User: The target is an NAD(P)-dependent oxidoreductase from Hyphomicrobiales.

Target sequence: MKIALVGATGKAGSRVLQELLGRRHTVTAIVRHPENVPAHERVTAKGTDGSQASLADAMKDHDAVVSSVRFVDLAPEVLVPAVQASGVKRYVVVGGAGSLLHPDGVQEVDHPDFPDFAKPNSRRGGDLLDLLKATTDLDWTFISPPRAFIAGERTGQFRYGKDHMLLTAEGKPTSISFEDFALALADEIEMPRYVRQRFTIGY

Starting nanobody, numbered sequentially like the target: EVQLVESGGGLVQTGDSLRLSCAASGSVFSRYPTAWFRQAPGKQRELVARVNSGGGTDYADFAKVRFTISRDTAKQTVYLQMSSLRPEDTAVYYCAVLYGLDDYWGQGTQVTVSS

Backbone model:
């Protein structure tokens, strides 16, 4: 498939790029600094200033768009219209955990123990999910990582959930590696299971 | 609001050991991954070591042999034990708490290793 990947040099985005290339997809890496994109025969690097017009132009003529960005660095109100203007219908998001529900029905971002430093980005991630739900013209999928989303191993062994955070046997939020997250994202690209839905993954 | 305070830095000689400490004002080290990063003059900030909320650890290649990260969740303190220090280890060392793609940083503590 031809994939437009926004944020291909970020923490999660670099693992998504690696997984898609390992599966022999063709990737246009849309980044602010295209010189930092690893050279590969199936990769085209494209620079962007983050404007809607620049993003939409880079996204055109692809089978899917994938974004892996901090939501305070690239606003949902720029990103979603850019995908719409590109004419690409399939949009898969490296989402946030903030809109996942605790067992008491309260969102992660609204929970009393949620760290203040993470609120700005996590609320913008929730705004992106709300904006996607309001569209009628995108086949979107929003993949929420769990609370702990870190570099690790590509194991292929993790659980799927929907709107509630996955919990350990001790009742604590789970984790996922960037590598296994990338695996789940690539699986969703190749075999869509959650079209116009949010899902989560974790160990 | 979470606050992170690093301490234990200083001027040392090649071959010396140092122990850095990071104290948190909240109960964060048992709930979130925490890490030490460092930034040498003119260089980008780089991971040194990480401890996950469950206690598992991970190290940058340069740190695997010489550095040990540990934590005391009762004291809300994370440590970096550094041994066999070299001039290349000269940097500001930052404690961080990680959530998703967000990192929260302390003010840093300077480590200077003279030859």
């Amino acid at each position: 498939m031809k994939i437009a990947l926004v944020g291909a040099t970020g923490k999660a985005g670099s693992r998504v790029l690696q997984e898609l290339l390992g599966r022999r997809h063709t990737v246009t890496a849309i980044v602010r600094h295209p010189e930092n994109v690893p050279a590969h025969e199936r990769v085209t690097a494209k620079g962007t200033d983050g404007s809607q017009a620049s993003l939409a132009d880079a996204m055109k003529d692809h089978d899917a768009v994938v974004s892996s960005v901090r939501f305070v660095d690239l606003a949902p109100e720029v990103l979603v219209p850019a995908v719409q203007a590109s004419g690409v219908k399939r949009y898969v998001v490296v989402g946030g955990a903030g809109s996942l529900l605790h067992p008491d029905g309260v969102q992660e971002v609204d929970h009393p123990d949620f760290p203040d430093f993470a609120k700005p980005n996590s609320r913008r991630g929730g705004d992106l999910l709300d904006l996607l739900k309001a569209t009628t013209d995108l086949d979107w999928t929003f993949i929420s990582p769990p609370r702990a989303f870190i570099a690790g191993e590509r194991t292929g062994q993790f659980r799927y959930g929907k709107d509630h955070m996955l919990l350990t046997a001790e009742g604590k939020p789970t984790s996922i590696s960037f590598e296994d997250f990338a695996l789940a994202l690539a699986d969703e690209i190749e075999m869509p299971r959650y079209v116009r839905q949010r899902f989560t993954i974790g160990y | 609001e979470v606050q992170l305070v690093e301490s234990g830095g200083g001027l040392v000689q090649t071959g010396d050991s140092l122990r850095l400490s990071c104290a948190a004002s909240g109960s964060v080290f048992s709930r979130y991954p925490t890490a030490w990063f460092r930034q040498a003059p003119g260089k980008q900030r780089e991971l040194v070591a990480r401890v996950n909320s469950g206690g598992g650890t991970d190290y940058a290649d340069f740190a695997k042999v010489r550095f040990t990260i540990s934590r005391d969740t009762a004291k809300q303190t994370v440590y970096l034990q550094m041994s066999s220090l070299r001039p290349e280890d000269t940097a500001v060392y930052y404690c961080a708490v990680l959530y998703g793609l967000d990192d929260y940083w302390g003010q840093g503590t300077q480590v200077t290793v003279s030859s």

Expert: All structures and binding effects discussed here are computed, not measured.

User: In the binder, Tyr32 of CDR1 rests against target Pro115 and Arg147, while Asp103 of CDR3 forms a salt bridge with target Lys11. Which direction does predicted binding move with p.Tyr32Phe and p.Asp103Glu?

Expert: Upward, making this the baseline. Both positions keep their partners, so the tyrosine hydroxyl seems dispensable. Binder Gly100 gains a backbone hydrogen bond with target Arg147, although binder Arg31 loses its salt bridge to target Asp113. Neither substitution can be credited alone.

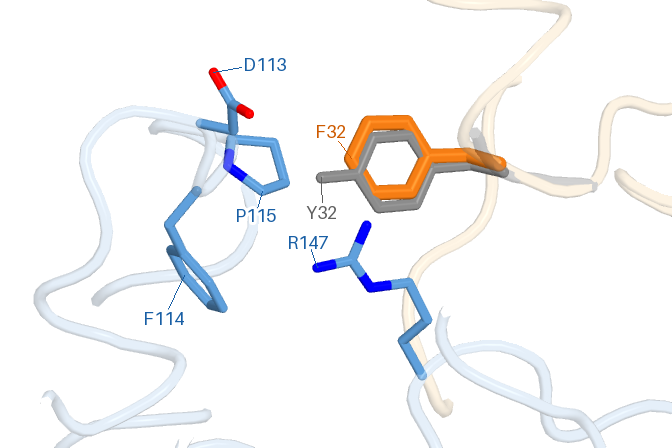
The p.Tyr32Phe site near target Pro115 and Arg147, with the old side chain gray, the new one orange and target residues blue. Only one of the repeated predictions is pictured each time, with dashes for its possible hydrogen bonds; the description keeps to bonds found in a majority of the models.

User: Binder Pro33 touches target Ala148 and Ile150, and Gly100 has only that backbone bond. With p.Pro33Leu and p.Gly100Glu, would the modelled grip loosen?

Expert: No, it would tighten, and both carry forward. Leu33 touches only target Ala148. Glu100 keeps the backbone bond, lies against target Gly96, Ala97 and Pro145, and hydrogen-bonds to the Ala97 backbone, plausibly filling space that glycine leaves empty.

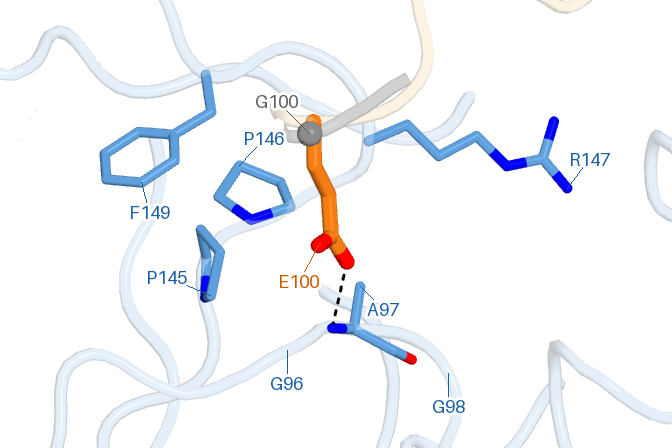
The p.Gly100Glu site beside target Gly96, Ala97, Pro145 and Arg147.

User: Binder Leu101 contacts target Lys11, Phe149 and Phe178; Asp102 pairs with target Arg70 and touches Phe117 and Ala118. True or false: p.Leu101Ala and p.Asp102Glu, with the reversions p.Glu100Gly and p.Glu103Asp, change predicted binding very little.

Expert: False; it deteriorates sharply. The salt bridges survive, but Gly100 retains only its backbone bond and Ala101 offers less surface to the target's phenylalanines. Reduced packing is a likely cause.

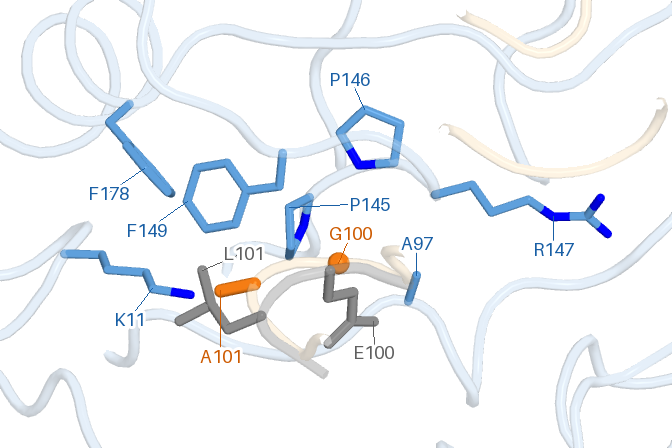
The p.Glu100Gly and p.Leu101Ala sites near target Ala97, Phe149 and Phe178.

User: At those same binder positions, would p.Leu101Asp and p.Asp102Met be a predicted step backward?

Expert: No, more like standing still, so the baseline stays. Asp101 takes over the salt bridge to target Arg70 but loses Phe149, while Met102 lies against target Ala118 and Asn121. Moving the charge along the loop looks like an even trade.

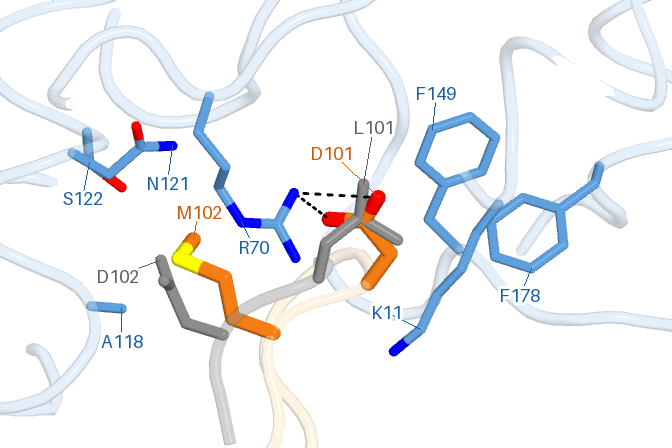
The p.Leu101Asp and p.Asp102Met sites near target Lys11, Arg70 and Asn121.

User: Binder Tyr99 in CDR3 hydrogen-bonds to target Glu108 and nestles among Phe114, Phe117, Ala118 and Arg147. Which way does predicted binding move with p.Tyr99Ile, p.Phe32Asn, p.Leu33Gln and p.Glu103Asp?

Expert: Steeply downward. Ile99 stays in the pocket but loses target Glu108, having no hydroxyl to offer. Asn32 hydrogen-bonds to target Arg147, and Gln33 shifts to Ile150. Losing both aromatic rings may matter, though the effects are entangled.

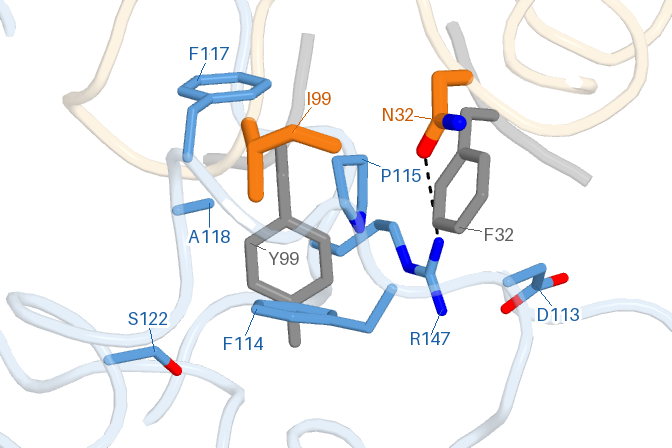
The p.Tyr99Ile and p.Phe32Asn sites near target Phe114, Pro115 and Arg147.

User: Binder Arg31 touches target Asp113 and hydrogen-bonds to its backbone and to Arg147. If p.Arg31Gln joined p.Leu33Phe, p.Tyr99Met and p.Glu100Ser, would the binder be expected to lose grip?

Expert: Yes, severely. No reliable binding arrangement emerges, so new contacts cannot be described. Removing the well-connected Tyr99 and Glu100 side chains together is a plausible cause.

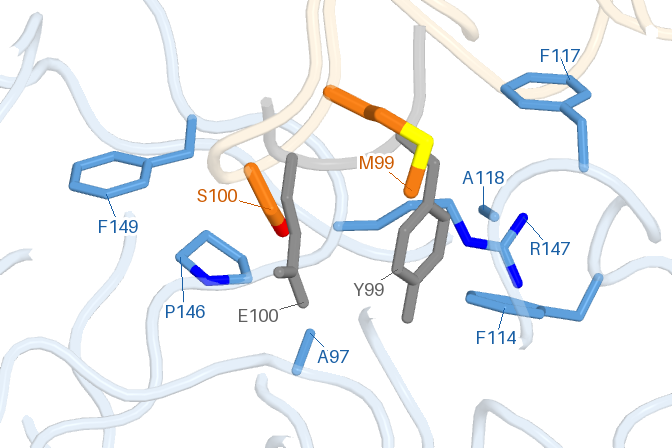
The p.Tyr99Met and p.Glu100Ser sites near target Ala97, Phe114 and Arg147.

User: Binder Val97 sits against target Phe117, as Tyr99 does. True or false: p.Val97Phe with p.Tyr99Gln leaves predicted binding almost unchanged.

Expert: False; it falls greatly, and the binder's placement is uncertain. Glutamine lacks tyrosine's broad ring, and phenylalanine might crowd position 97.

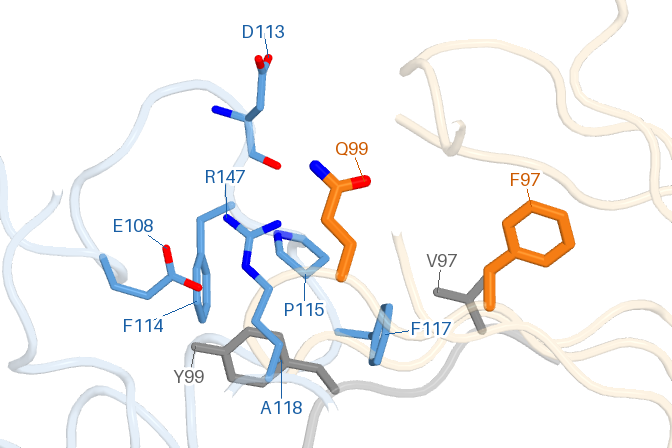
The p.Tyr99Gln and p.Val97Phe variant laid onto the baseline's pose, near target Glu108 and Phe117.

User: In CDR2, Arg50 touches target Ile150 and hydrogen-bonds to the Ala151 backbone, while Ser53 grazes target Lys172 and Pro173. Would p.Arg50Leu, p.Ser53Tyr, p.Glu100Val and p.Asp102Met be a step backward in the predictions?

Expert: Yes, binding worsens. Tyr53 makes fuller contact, but Leu50 loses the bond to target Ala151, Val100 the bond to Ala97, and Met102 the salt bridge to Arg70. Added nonpolar contact apparently cannot replace these polar links.

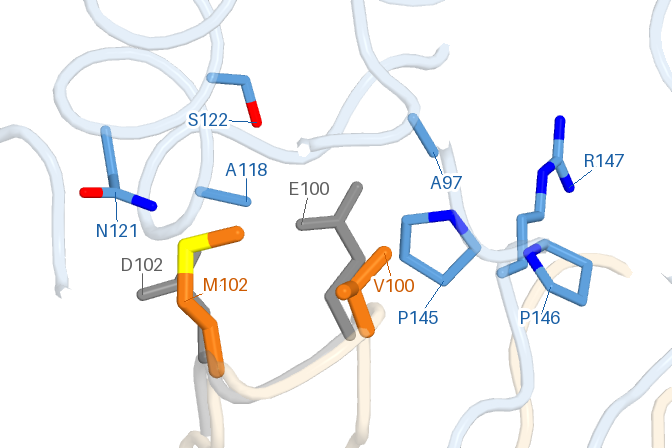
The p.Glu100Val and p.Asp102Met sites near target Ala97, Asn121 and Pro145.

User: Binder Tyr104 also leans on target Phe117. Where does computed binding go with p.Tyr104Leu, p.Ser53Met, p.Tyr99Ile and p.Asp102Pro?

Expert: Far downward, with no dependable docking. Both tyrosines beside target Phe117 are gone, and proline removes a charge while constraining CDR3. Any of these could contribute.

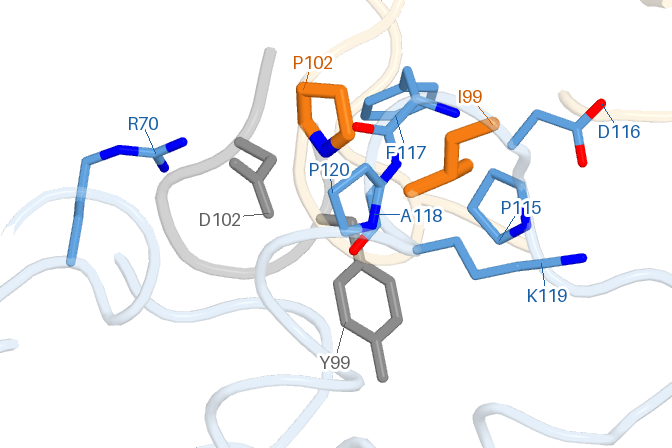
The p.Tyr99Ile and p.Asp102Pro variant laid onto the baseline's pose, near target Arg70 and Phe117.

User: Binder Glu100 reaches target Ala97 and Pro145, and Glu103 pairs with target Lys11. Would p.Glu100Gly and p.Glu103Asp alone loosen the predicted grip?

Expert: Yes. Asp103 keeps the salt bridge, whereas Gly100 loses all the side-chain contacts, making it the likelier cause. The drop is smaller than when p.Leu101Ala and p.Asp102Glu accompany these reversions, suggesting that pair adds its own cost.

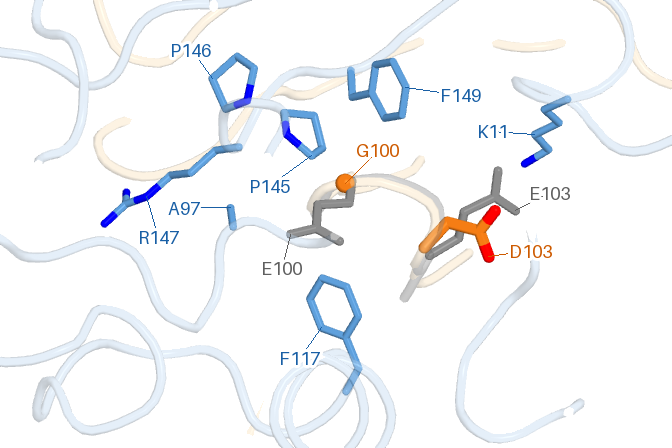
The p.Glu100Gly and p.Glu103Asp sites near target Lys11, Ala97 and Pro145.

User: Binder Leu98 only brushes target Phe117. True or false: p.Leu98Phe, p.Phe32Met, p.Glu100Leu and p.Leu101Val make little difference to predicted binding.

Expert: False; it deteriorates badly, leaving no trustworthy pose. Leucine cannot reproduce Glu100's side-chain hydrogen bond, but the other substitutions may share the blame.

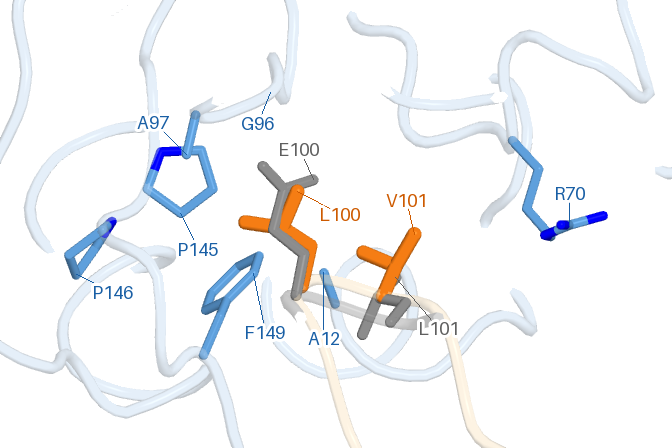
The p.Glu100Leu and p.Leu101Val sites near target Gly96, Ala97 and Phe149.

User: Binder Phe32 rests on target Pro115 and Arg147, and Asp58 in CDR2 has no steady partner. Would p.Phe32Trp and p.Asp58Met be a predicted setback?

Expert: Yes, binding worsens. Trp32 additionally reaches target Phe114, and Met58 skims target Ala151 and Gly152. These contacts do not explain the decline.

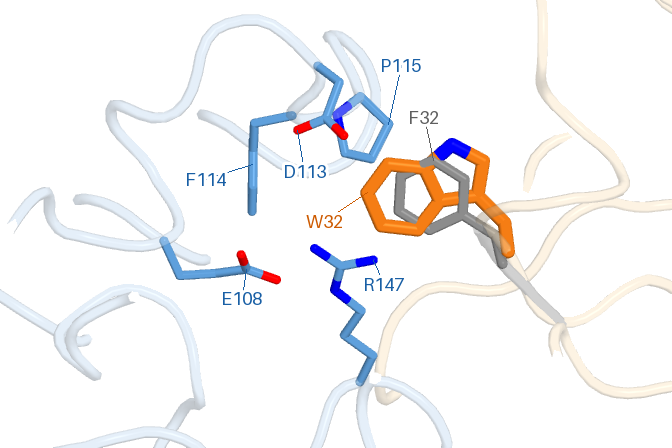
The p.Phe32Trp site beside target Phe114, Pro115 and Arg147.

User: Binder Asp102 still pairs with target Arg70, and Val97 and Leu101 meet target phenylalanines. Which direction does modelled binding take with p.Ser53Gly, p.Val97Ile, p.Leu101Ile and p.Asp102Lys?

Expert: Sharply downward, and the complex cannot be placed with confidence. Lysine puts a positive charge where an acid faced target Arg70, so repulsion is a reasonable but unisolated suspect.

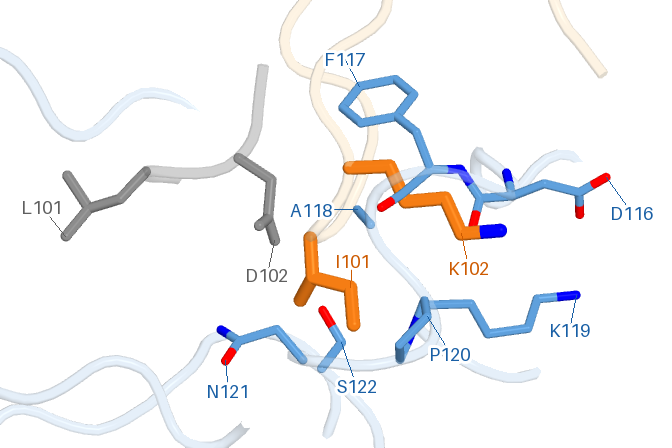
The p.Leu101Ile and p.Asp102Lys variant laid onto the baseline's pose, near target Phe117 and Asn121.

User: In CDR1, Phe29 has no lasting target contact, while Arg31 meets target Asp113 and Arg147. With p.Phe29Ala and p.Arg31Lys alongside p.Leu101Asp and p.Asp102Met, would the predicted grip loosen?

Expert: No, it would tighten, and this variant becomes the baseline. Lys31 forms a salt bridge with target Asp113, and Ala29 stays clear. Asp101 pairs with target Arg70, which Met102 also touches. Since the CDR3 pair alone is neutral, the gain seems to need one or both CDR1 substitutions, perhaps through the new salt bridge.

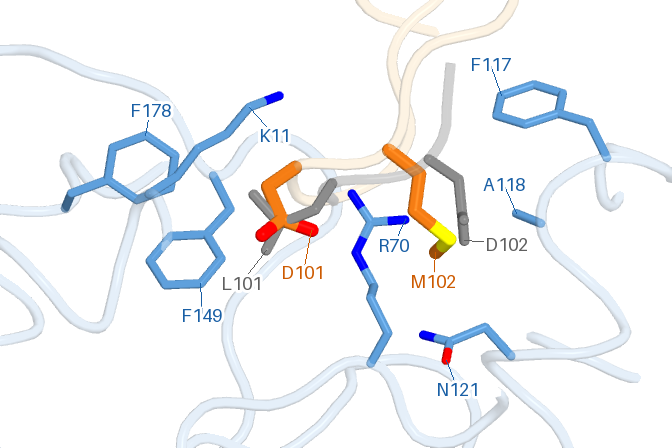
The p.Leu101Asp and p.Asp102Met sites near target Arg70, Asn121 and Phe178.

User: Binder Asp101 and Met102 now both meet target Arg70, and Arg50 still holds the target's Ala151 backbone. True or false: p.Phe32Trp, p.Arg50Ala, p.Asp101Tyr and p.Met102Glu hardly alter predicted binding.

Expert: False; it drops heavily. Glu102 takes over the Arg70 salt bridge and Tyr101 reaches target Phe149, but Ala50 loses steady contact altogether. That loss may contribute, as may Trp32, which appears in another weakened variant.

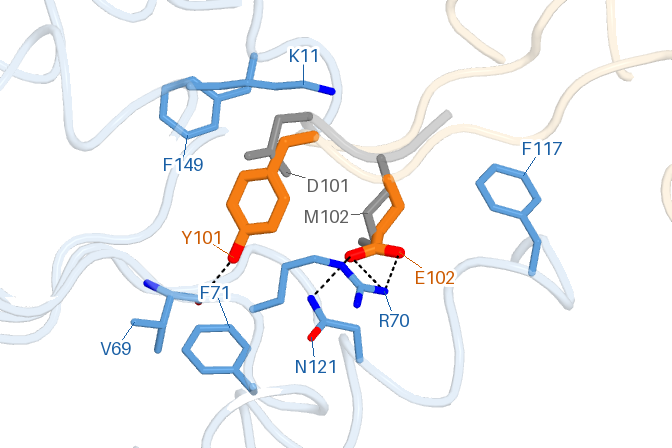
The p.Asp101Tyr and p.Met102Glu sites near target Lys11, Arg70 and Phe149.

User: Binder Val97, Tyr99 and Tyr104 surround target Phe117. Would p.Val97Ile, p.Tyr99Met, p.Asp101Leu and p.Tyr104Lys be a predicted step backward?

Expert: Yes, a large one, with no credible bound arrangement. The variant removes both rings around Phe117 and the acid facing target Arg70, probably weakening several anchors at once.

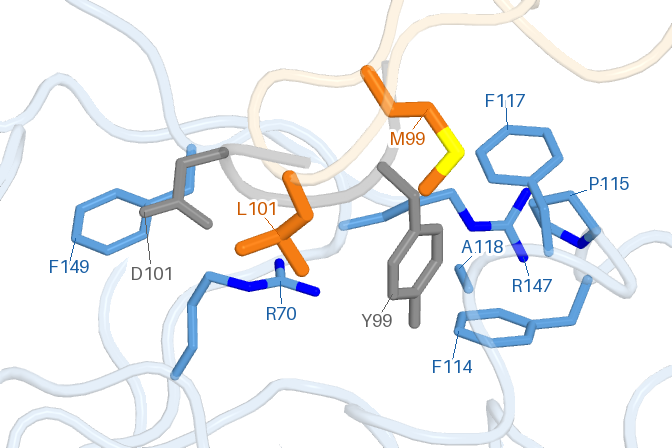
The p.Tyr99Met and p.Asp101Leu sites near target Arg70, Phe114 and Phe117.

User: Binder Val28, Asn52 and Asp58 lack steady target contacts, and Leu98 grazes target Phe117 and Ile150. Which way does predicted binding move with p.Val28Ile, p.Asn52Ser, p.Asp58Ser and p.Leu98Ile?

Expert: Upward, and the baseline takes all four. Ile28 brushes target Pro115, Ile98 lightly touches target Arg147 and Ile150, and neither serine engages. Binder Glu100 gains a backbone hydrogen bond with target Phe149, so CDR3 may sit better, though no single substitution is shown to cause that.

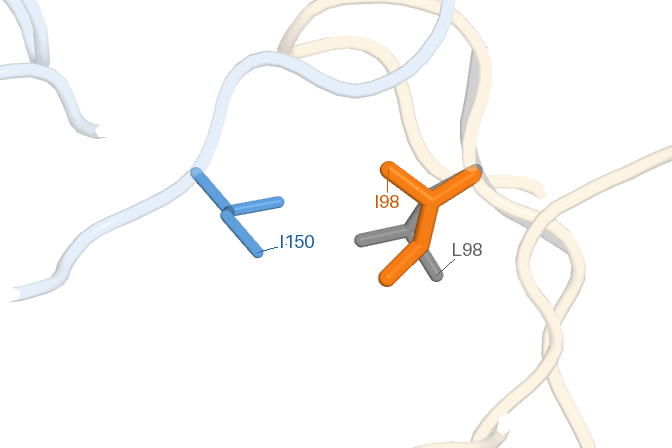
The p.Leu98Ile site beside target Ile150.

User: Binder Phe32 now touches target Asp113, Pro115 and Arg147, and Tyr99 still bonds to target Glu108. Would p.Phe32Asn and p.Tyr99Ser loosen the modelled grip?

Expert: Yes, greatly, and no reliable pose remains. Small polar side chains probably cannot cover the surface these rings occupy.

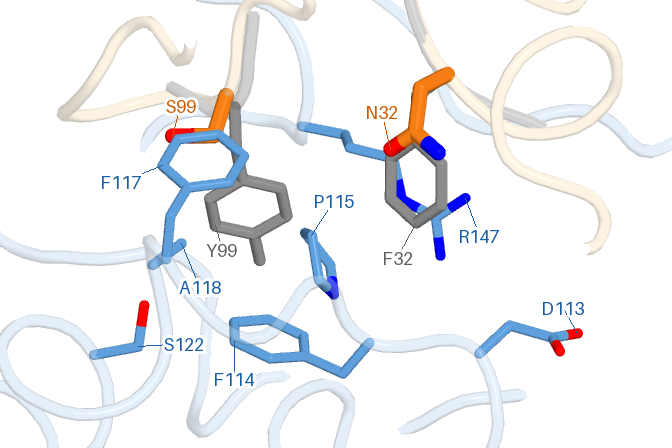
The p.Phe32Asn and p.Tyr99Ser variant laid onto the baseline's pose, near target Pro115, Phe117 and Arg147.

User: Which design comes out best overall?

Expert: The baseline completed by p.Val28Ile, p.Asn52Ser, p.Asp58Ser and p.Leu98Ile. It is predicted to bind far better than the start, with a confidently modelled interface.

Final sequence: EVQLVESGGGLVQTGDSLRLSCAASGSIASKFLTAWFRQAPGKQRELVARVSSGGGTSYADFAKVRFTISRDTAKQTVYLQMSSLRPEDTAVYYCAVIYEDMEYWGQGTQVTVSS

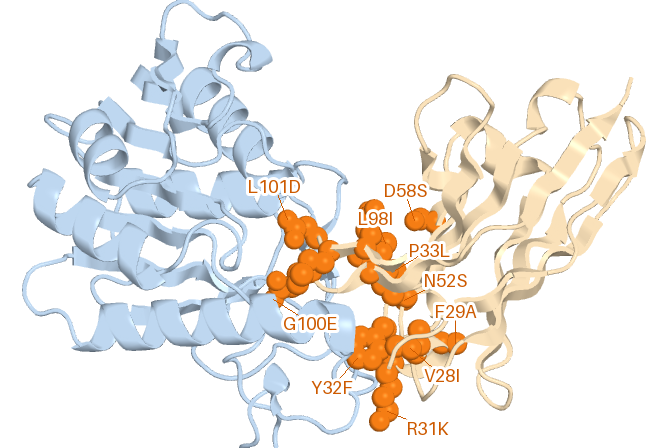
The final complex, with the target pale blue, the binder pale orange and side chains that differ from the start as orange spheres.

User: What does this target want from a binder?

Expert: The predictions favor an interface centered on CDR3. Binder Tyr99 supplies a ring among target Phe114, Pro115, Phe117 and Arg147, and a hydroxyl for Glu108. Every variant replacing it fares far worse, although it is never changed alone. Binder Val97 and Tyr104 add nonpolar contact with Phe117. Position 100 favors glutamate, which reaches the target's Ala97 backbone while its own backbone bonds with Arg147 and Phe149.

Target Arg70 is suited by an aspartate at binder position 101 or 102, with a hydrophobic neighbor, and target Lys11 by an acid at 103. Outside CDR3, the favored set is Lys31 for target Asp113, Phe32 against Pro115, Leu33 against Ala148 and Ile150, and Arg50 for the Ala151 backbone.

The predictions argue against removing the rings at 32 and 99, stripping the side chain from 100, or leaving target Arg70 without an acidic partner. More tentatively, they disfavor tryptophan at 32, lysine at 102 and trading polar links for nonpolar bulk. Because substitutions come in groups, these single-position preferences remain inferences.